# Substitutions in an antibody Fv modelled against a DUF1942 protein

The only tryptophan in the target, a DUF1942 domain-containing protein, lies on a strand beneath the VH domain of an antibody Fv. Around it, the site combines hydrophobic strand residues, exposed backbone and charges of both signs. All structures are computed, and every change in binding is a structure prediction model's assessment of the interface, not a measurement.

Target sequence: MKTSPLILLLLVLPCISLQAKEPARVLDPIEKSAKHPKGVDLKLMSTDKTYGYSDQNAIKVGSKEEFGGPGAEREYLSSLLDSKGKPITFKRLASGGNSPDGKPLDIYEVTLSDGSKVILWLNMYYPKNKPAKQPAPVGFYKKKS

Starting Fv: VH: QVQLQQSGADLVRPGASVKLSCTASGFDLIFYLIHWVKQRPEQGLEWIGRINFQIGEMKYAPKFQDKATLTADTSSNTAYLQLSSLTSEDTAVYYCGRMSTDMSWGQGTTLTVSS VL: DIVMTQSQKLMSTSVGDRVSITCKASQIIGDYLAWYQQKPGQSPKPLIYLESDRETGVPDRFTGSGSGTDFTLTINNVQSDDLADYFCLQTASPPYTFGAGTKLELK

Predicted starting complex, target first:
């Protein structure tokens, strides 16, 4: 419980979230059979429940321009729509420490159209990872570029 | 109203364990990072760690790795800090906090470890 | 661990004055710096996050500034209600670390 949340599931107590199996998840997956909004790229939707939600599996983006990393993060987040196809807003909170690649992570608070909030983890140290090409985390659509 | 309500003051003996609670109202813990902080008059404020309810992941400051255990009960919207093998050095006020652009702290729980 | 140093432990001031409280990081932390106010018997109250962003409800006479490793909380037009301890906090790298605090008192 202390050190290995990636492998988790169940459950010392029925109400305690754990661990080994399914992570506690934030948003429900968008179903493939759902009626999708126009202007989204359905091929850029991750099915990995930890992608973007875990400091072990941050969203990797970057820019080849000097000091362009933070802009790449904002461009990526601006390319997301919530499950209702509505724009989200976001605000940077803190550095989350290092990912497995040894790079610092940025923690973002993302606000959905219904006012609910989630935390996403971004790594800006991947210059070749253009923001428009990186998939949306579970529960979000990606705008077509 | 966003609020974090912490459990009341506790007096415990050395060598025991204690579980401090932090109950959220006005928001669901599962969508946030909850942090815990220790405060002593001479040593100031120390970050203990955080729990990521979204994924069930915890991170601890190294000095608390073998002292503290962070858990949660999503059905009661409550986070817990368990402290083990208590000593007088664990006498402190403990705060929980929600990491957000609108930062919120609980009122604190005073723990006294006395023989 | 990143050490946050508040070199002044106690500062005396008068109502209406301008006060600057400083905080120095042992390494570059960018803008990942917060300021907290704490009055006796109360929990810490957030004032500033990300170096200069004011928390909701904080009067604009509180301003944060700085860069890299050197940070300042400035209180303009000090009021008697501003008597408190002030702490900086770095959020650039876990473990997150606090300064030891600066107590502000009236002359």
């Amino acid at each position: 419980m202390k050190t290995s949340p990636l492998i988790l599931l169940l459950l010392v107590l029925p109400c305690i979230s754990l661990q080994a199996k399914e992570p506690a998840r934030v948003l429900d997956p968008i179903e493939k059979s759902a009626k999708h909004p126009k202007g989204v790229d359905l091929k850029l939707m991750s099915t990995d429940k930890t992608y973007g939600y875990s400091d072990q599996n941050a969203i990797k983006v970057g820019s080849k321009e000097e000091f362009g990393g933070p802009g790449a993060e904002r461009e990526y987040l601006s390319s997301l729509l919530d499950s209702k196809g509505k724009p989200i807003t976001f605000k940077r909170l803190a550095s989350g420490g290092n990912s497995p690649d040894g790079k610092p992570l940025d923690i973002y608070e993302v606000t959905l159209s219904d006012g609910s909030k989630v935390i996403l983890w971004l790594n800006m140290y991947y210059p070749k990872n253009k923001p428009a090409k990186q998939p949306a985390p579970v529960g979000f659509y990606k705008k077509k570029s | 109203q966003v609020q974090l309500q912490q459990s009341g003051a506790d007096l415990v003996r050395p060598g025991a364990s204690v579980k401090l609670s932090c109950t959220a109202s006005g928001f669901d813990l599962i969508f946030y990072l909850i942090h815990w902080v220790k405060q002593r008059p001479e040593q100031g404020l120390e970050w203990i760690g955080r729990i990521n309810f979204q994924i069930g992941e915890m991170k601890y400051a190294p000095k608390f790795q073998d002292k503290a255990t962070l858990t949660a009960d999503t059905s009661s919207n409550t986070a817990y800090l368990q402290l083990s093998s208590l000593t007088s050095e664990d006498t402190a006020v403990y705060y929980c906090g929600r990491m957000s652009t609108d930062m919120s702290w609980g009122q604190g729980t005073t723990l006294t470890v006395s023989s | 661990d990143i050490v946050m140093t508040q070199s002044q432990k106690l500062m005396s001031t008068s109502v209406g004055d301008r006060v600057s409280i400083t905080c120095k990081a042992s390494q570059i932390i960018g803008d990942y710096l917060a300021w907290y106010q704490q009055k006796p018997g109360q929990s810490p109250k957030p004032l500033i996050y990300l170096e200069s962003d004011r928390e909701t409800g904080v009067p604009d006479r509180f301003t944060g500034s700085g860069s890299g490793t050197d940070f300042t909380l400035t209180i303009n037009n000090v009021q008697s209600d501003d008597l408190a301890d002030y702490f900086c906090l770095q959020t650039a790298s876990p473990p997150y670390t606090f300064g030891a605090g600066t107590k502000l008192e009236l002359k």

Numbering is sequential along each chain. Antibody residues are marked VH or VL, and unmarked residues belong to the target. Each mutant is compared with the parent sequence, the best design up to that point.

## VL Leu50 to Phe

VL Leu50, in CDR-L2, packs against Arg92. With Phe here, the predicted effect is negative. The ring also reaches Leu93 and Ala94, but the Fv shifts, and VH Leu33 and VH Ser100 lose their contacts with Ile119 and Glu109, respectively. The added bulk probably disturbs the fit elsewhere.

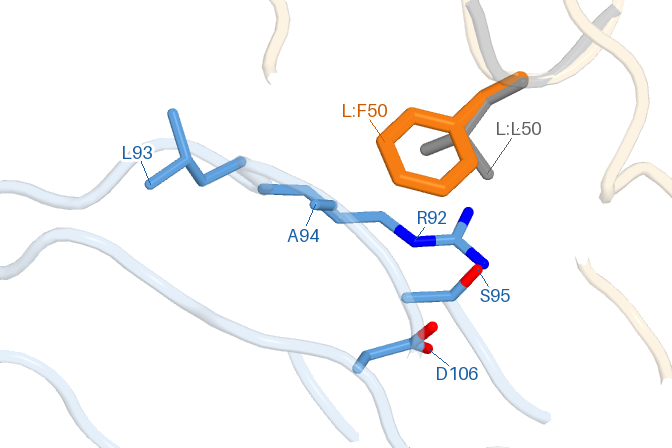
VL Leu50 to Phe near Arg92, Leu93 and Ala94, with the old side chain gray, the new one orange and the target blue. Each close-up shows one of several predicted models, with close polar atoms joined by dashes; only those that persist from model to model count as bonds in the text.

## VH Asn52 to Ser

In CDR-H2, VH Asn52 hydrogen-bonds to the backbone of Tyr53. The predicted effect of Ser is neutral, and Asn stays. Ser only grazes Tyr53, and VH Lys59 loses its salt bridge with Asp55, so neither interaction appears essential.

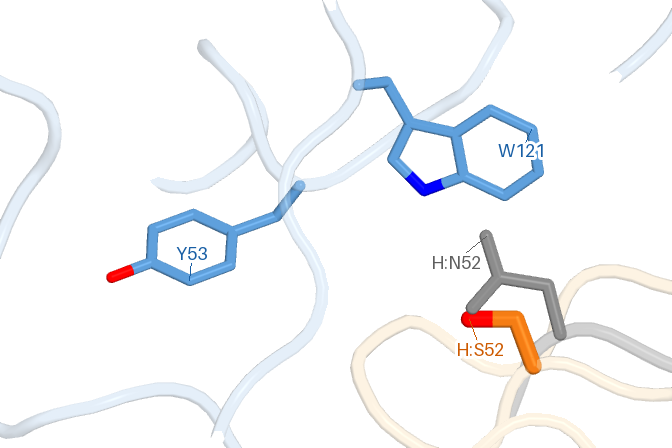
VH Asn52 to Ser beside Tyr53 and Trp121.

## VH Glu57 to Arg

VH Glu57, also in CDR-H2, hydrogen-bonds to Ser54 and lies close to the like charge of Asp55. Reversing its charge has a positive predicted effect, and the mutant becomes the parent sequence. Arg packs against Gln56 and forms a salt bridge with Asp55, taking over from VH Arg50 and VH Lys59. Turning repulsion into attraction is the likely benefit.

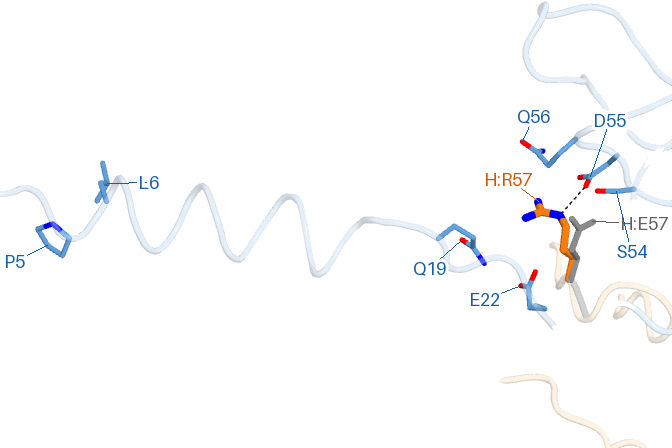
VH Glu57 to Arg beside Ser54, Asp55 and Gln56.

## VH Met99 to Gln

VH Met99 extends from CDR-H3 onto Leu93 and Ala94. For Gln, the predicted effect is negative. It makes only glancing contact with these residues, Ile107 and Ile119, suggesting that a polar amide is a poor match for this hydrophobic patch.

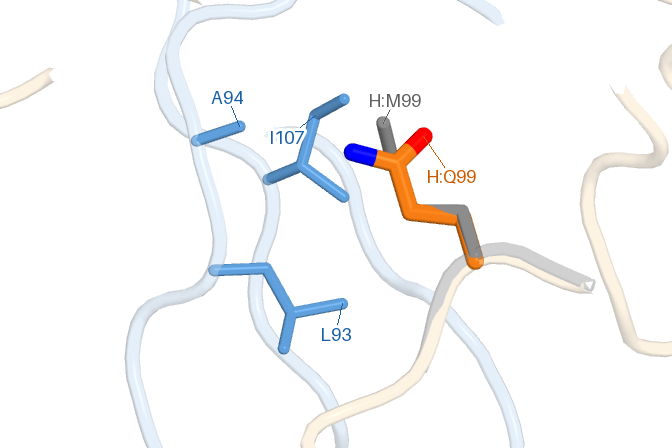
VH Met99 to Gln near Leu93, Ala94 and Ile107.

## VL Tyr96 to Asn

VL Tyr96, in CDR-L3, hydrogen-bonds to the backbone of Ser95. Substituting Asn has a strongly negative predicted effect. The new residue keeps no stable target contact, the Fv moves, and VH packing against Ile107, Gly96 and Trp121 is lost. Asn is probably too short to reach the backbone.

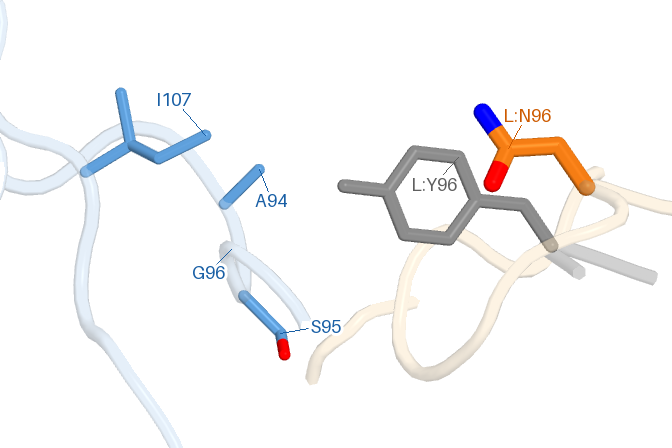
VL Tyr96 to Asn near Ala94, Ser95 and Gly96.

## VL Tyr96 to Phe

This substitution keeps the ring but removes the hydroxyl that bonds to Ser95. Here too the predicted effect is strongly negative. Phe hardly meets Ser95, and the Fv again shifts and loses VH packing against Ile107 and Gly96. Together, the two mutants suggest that the precisely placed hydroxyl anchors the complex.

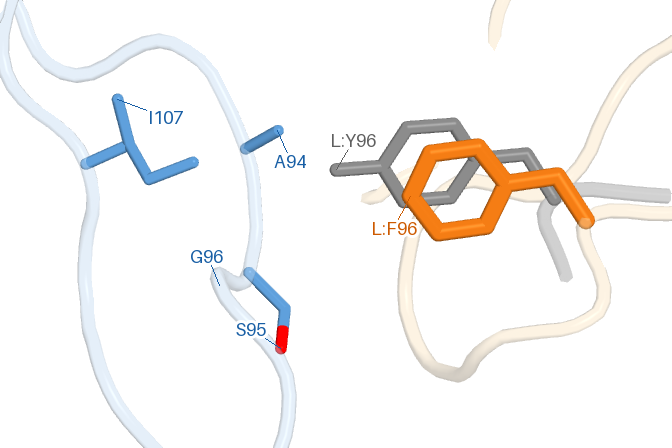
VL Tyr96 to Phe near Ser95, Gly96 and Ile107.

## VH Ile55 to Val

In the parent sequence, VH Ile55 of CDR-H2 rests against Thr50, Tyr53 and Ser54. Trimming it to Val gives a positive predicted effect and is carried forward. Val keeps the same partners while the Fv shifts position. The smaller side chain may seat more easily, but the contacts do not explain the gain.

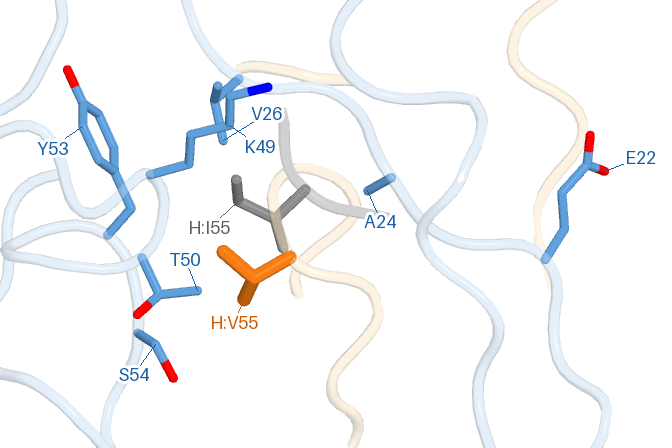
VH Ile55 to Val beside Thr50, Tyr53 and Ser54.

## VH Phe31 to Tyr and VL Asp31 to Glu

VH Phe31, in CDR-H1, packs against Leu27 and Val118, while VL Asp31, in CDR-L1, forms a salt bridge with Arg92. The combined predicted effect of Tyr and Glu is negative. Tyr keeps Leu27 but loses Val118, and Glu finds no lasting partner despite retaining the charge. Either loss could be responsible.

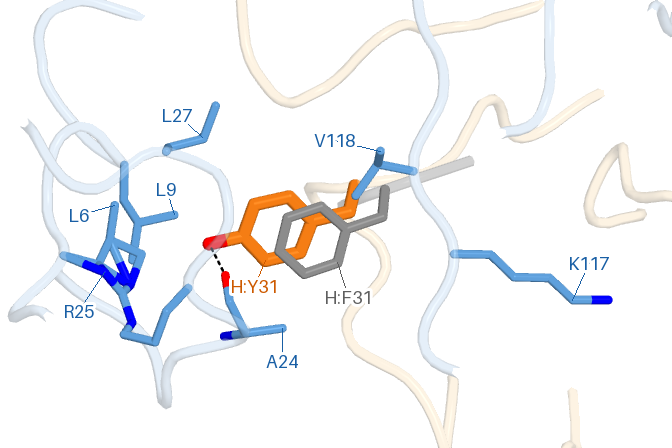
VH Phe31 to Tyr near Leu27 and Val118.

## VL Tyr32 to Glu

VL Tyr32, in CDR-L1, hydrogen-bonds to Arg92 and Asp106 and packs against Arg92, Ala94 and Ser95. Glu produces a large negative predicted effect. It forms a salt bridge with Arg92 and a hydrogen bond to the Ser95 backbone, but sits near Asp106 as the Fv shifts. Repulsion and the loss of ring packing probably outweigh the new bonds.

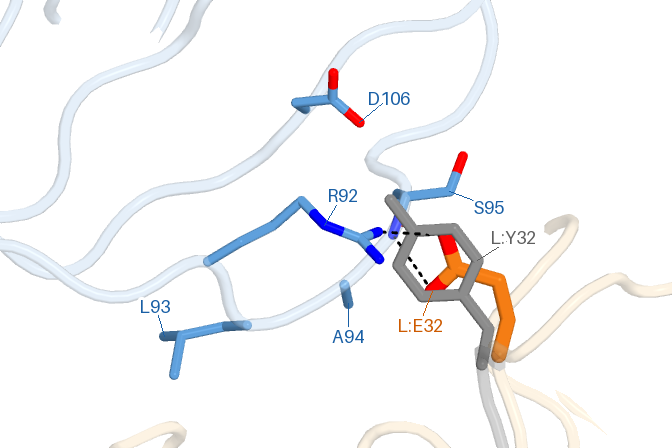
VL Tyr32 to Glu among Arg92, Ser95 and Asp106.

## VH Tyr32 to Arg and VH Phe53 to Ala

VH Tyr32, in CDR-H1, lies against Lys117, whereas VH Phe53, in CDR-H2, has no consistent target contact. With Arg and Ala in their places, the predicted effect is positive, and both enter the parent sequence. Arg keeps the Lys117 contact and adds a salt bridge with Glu109, while Ala stays clear of the target. VH Phe31 also gains a backbone hydrogen bond with Ile119. The salt bridge is a plausible contributor, but neither substitution is tested alone.

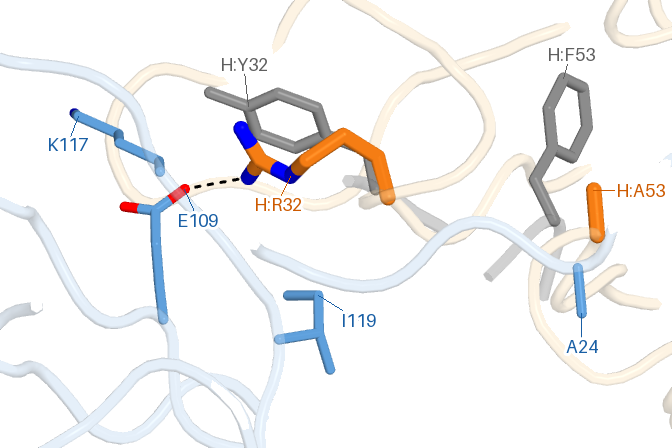
VH Tyr32 to Arg and VH Phe53 to Ala, with Glu109, Lys117 and Ile119.

## VH Asn52 to Leu

Leu replaces the Asn that bonds to the Tyr53 backbone. The predicted effect is negative. Leu packs against Trp121, but VH Arg50 loses its hold on Gly96 and VH Phe31 its bond with Ile119. Since Ser was tolerated in an earlier parent sequence, hydrophobic bulk is a likelier cause than the missing Tyr53 bond.

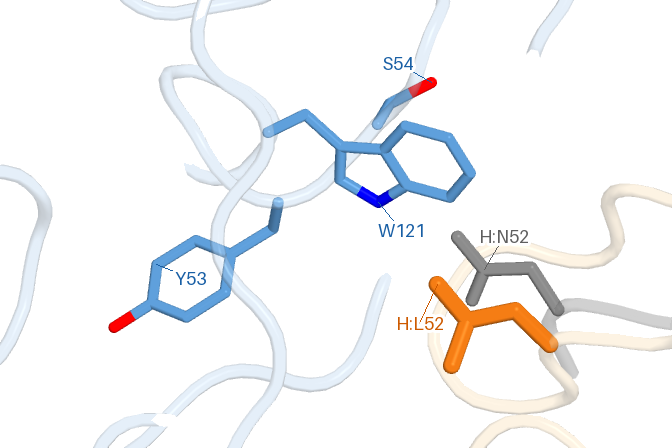
VH Asn52 to Leu near Tyr53 and Trp121.

## VL Thr91 to Leu

VL Thr91, in CDR-L3, packs against Ala94 and shares a backbone hydrogen bond with Ser95. Leu has essentially no predicted effect and is not adopted. Both contacts persist, although a few elsewhere lapse. The tolerance may arise because the hydrogen bond needs no particular side chain.

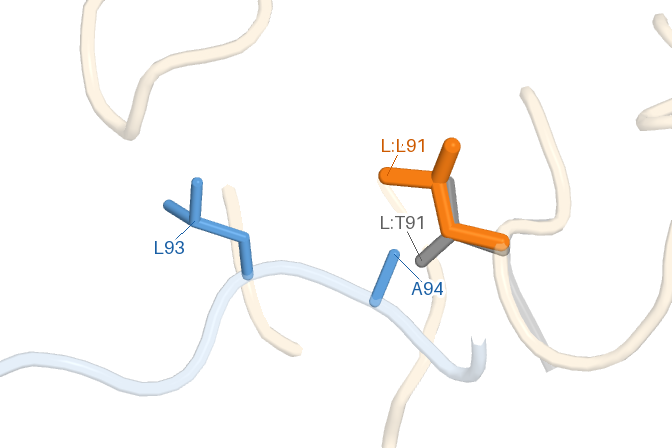
VL Thr91 to Leu beside Leu93 and Ala94.

## VL Asp31 to Gly

This mutant removes the side chain that forms a salt bridge with Arg92. Its predicted effect is negative. Gly makes no stable contact, VL Tyr32 loses its bond to Asp106, and VL Leu50 no longer packs against Arg92. The Asp may therefore help organize the neighboring contacts.

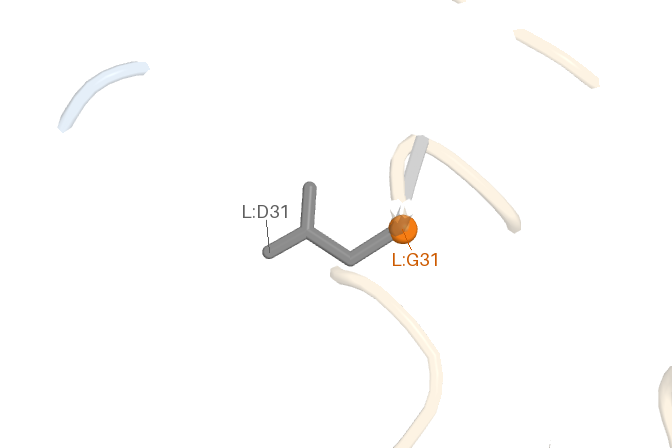
VL Asp31 to Gly, with no target residue near enough to be drawn.

## VH Arg57 to Asn

VH Arg57 pairs with Asp55 and packs against Gln56. A strongly negative predicted effect follows its replacement by Asn. Asn hydrogen-bonds to Asp55, and VH Arg50 resumes its salt bridge there, but the Gln56 packing and several distant contacts disappear. Given the earlier result with Glu, this position seems to favor a long, positively charged side chain.

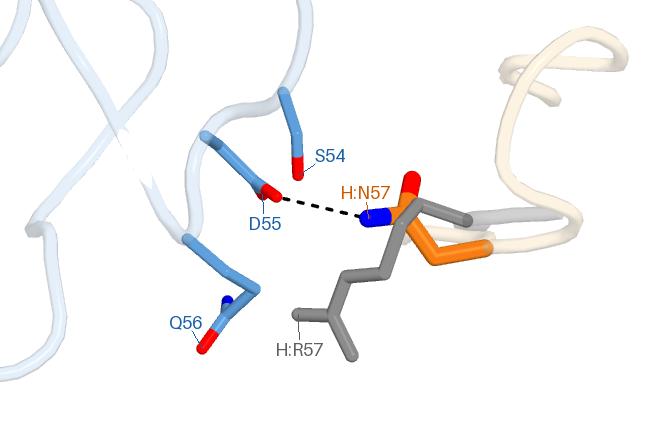
VH Arg57 to Asn beside Asp55 and Gln56.

## VL Asp31 to Trp

Here a large aromatic residue replaces the acidic partner of Arg92. The predicted effect is negative and large. Trp packs against Arg92 without balancing its charge, and VH Met99 loses Leu93 and Ala94. The Glu, Gly and Trp mutants all lack this salt bridge, which suggests that it matters, although Glu is tested only alongside another substitution.

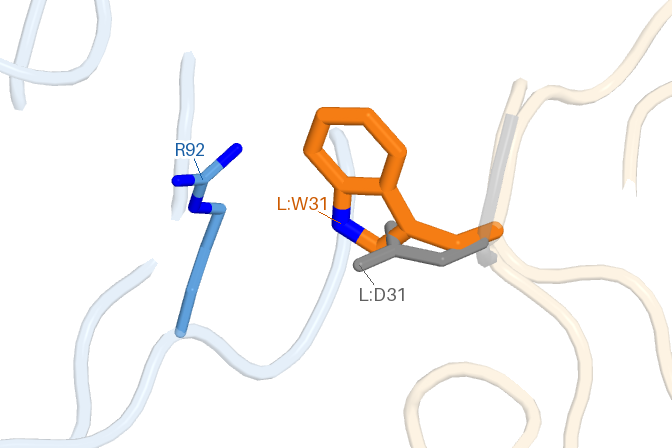
VL Asp31 to Trp beside Arg92.

## The resulting design

The best design carries four VH substitutions: Tyr32 to Arg, Phe53 to Ala, Ile55 to Val and Glu57 to Arg. VL is unchanged. Its interface is modelled with confidence, and its predicted binding is far better than that of the starting Fv.

Final Fv: VH: QVQLQQSGADLVRPGASVKLSCTASGFDLIFRLIHWVKQRPEQGLEWIGRINAQVGRMKYAPKFQDKATLTADTSSNTAYLQLSSLTSEDTAVYYCGRMSTDMSWGQGTTLTVSS VL: DIVMTQSQKLMSTSVGDRVSITCKASQIIGDYLAWYQQKPGQSPKPLIYLESDRETGVPDRFTGSGSGTDFTLTINNVQSDDLADYFCLQTASPPYTFGAGTKLELK

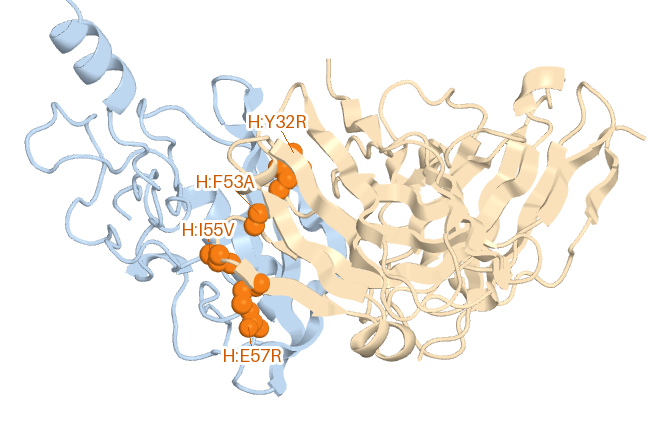
The whole final complex, with the target pale blue, the Fv pale orange and side chains that differ from the start as orange spheres.

## What the predictions favor

Along the target segment from Arg92 to Ser95, the predictions favor VL Tyr96 with its hydroxyl on the Ser95 backbone, VL Tyr32 spanning Arg92 and Asp106, and the short acidic VL Asp31 facing Arg92. Leu93 and Ala94 suit a hydrophobic partner such as VH Met99, while the untested VH Leu33 covers Ile107, Ile119 and Trp121.

Asp55 is best met by VH Arg57, with the compact VH Val55 against Tyr53 and Ser54. VH Arg32 opposite Glu109 is favored as part of a pair with VH Ala53. VH position 52 accepts small polar residues, and VL position 91 accepts Thr or Leu.

The predictions argue against acidic side chains beside Asp55 or Asp106, a polar replacement for VH Met99, and added hydrophobic bulk at VL positions 31 and 50 or VH position 52, where new packing comes at the expense of existing contacts.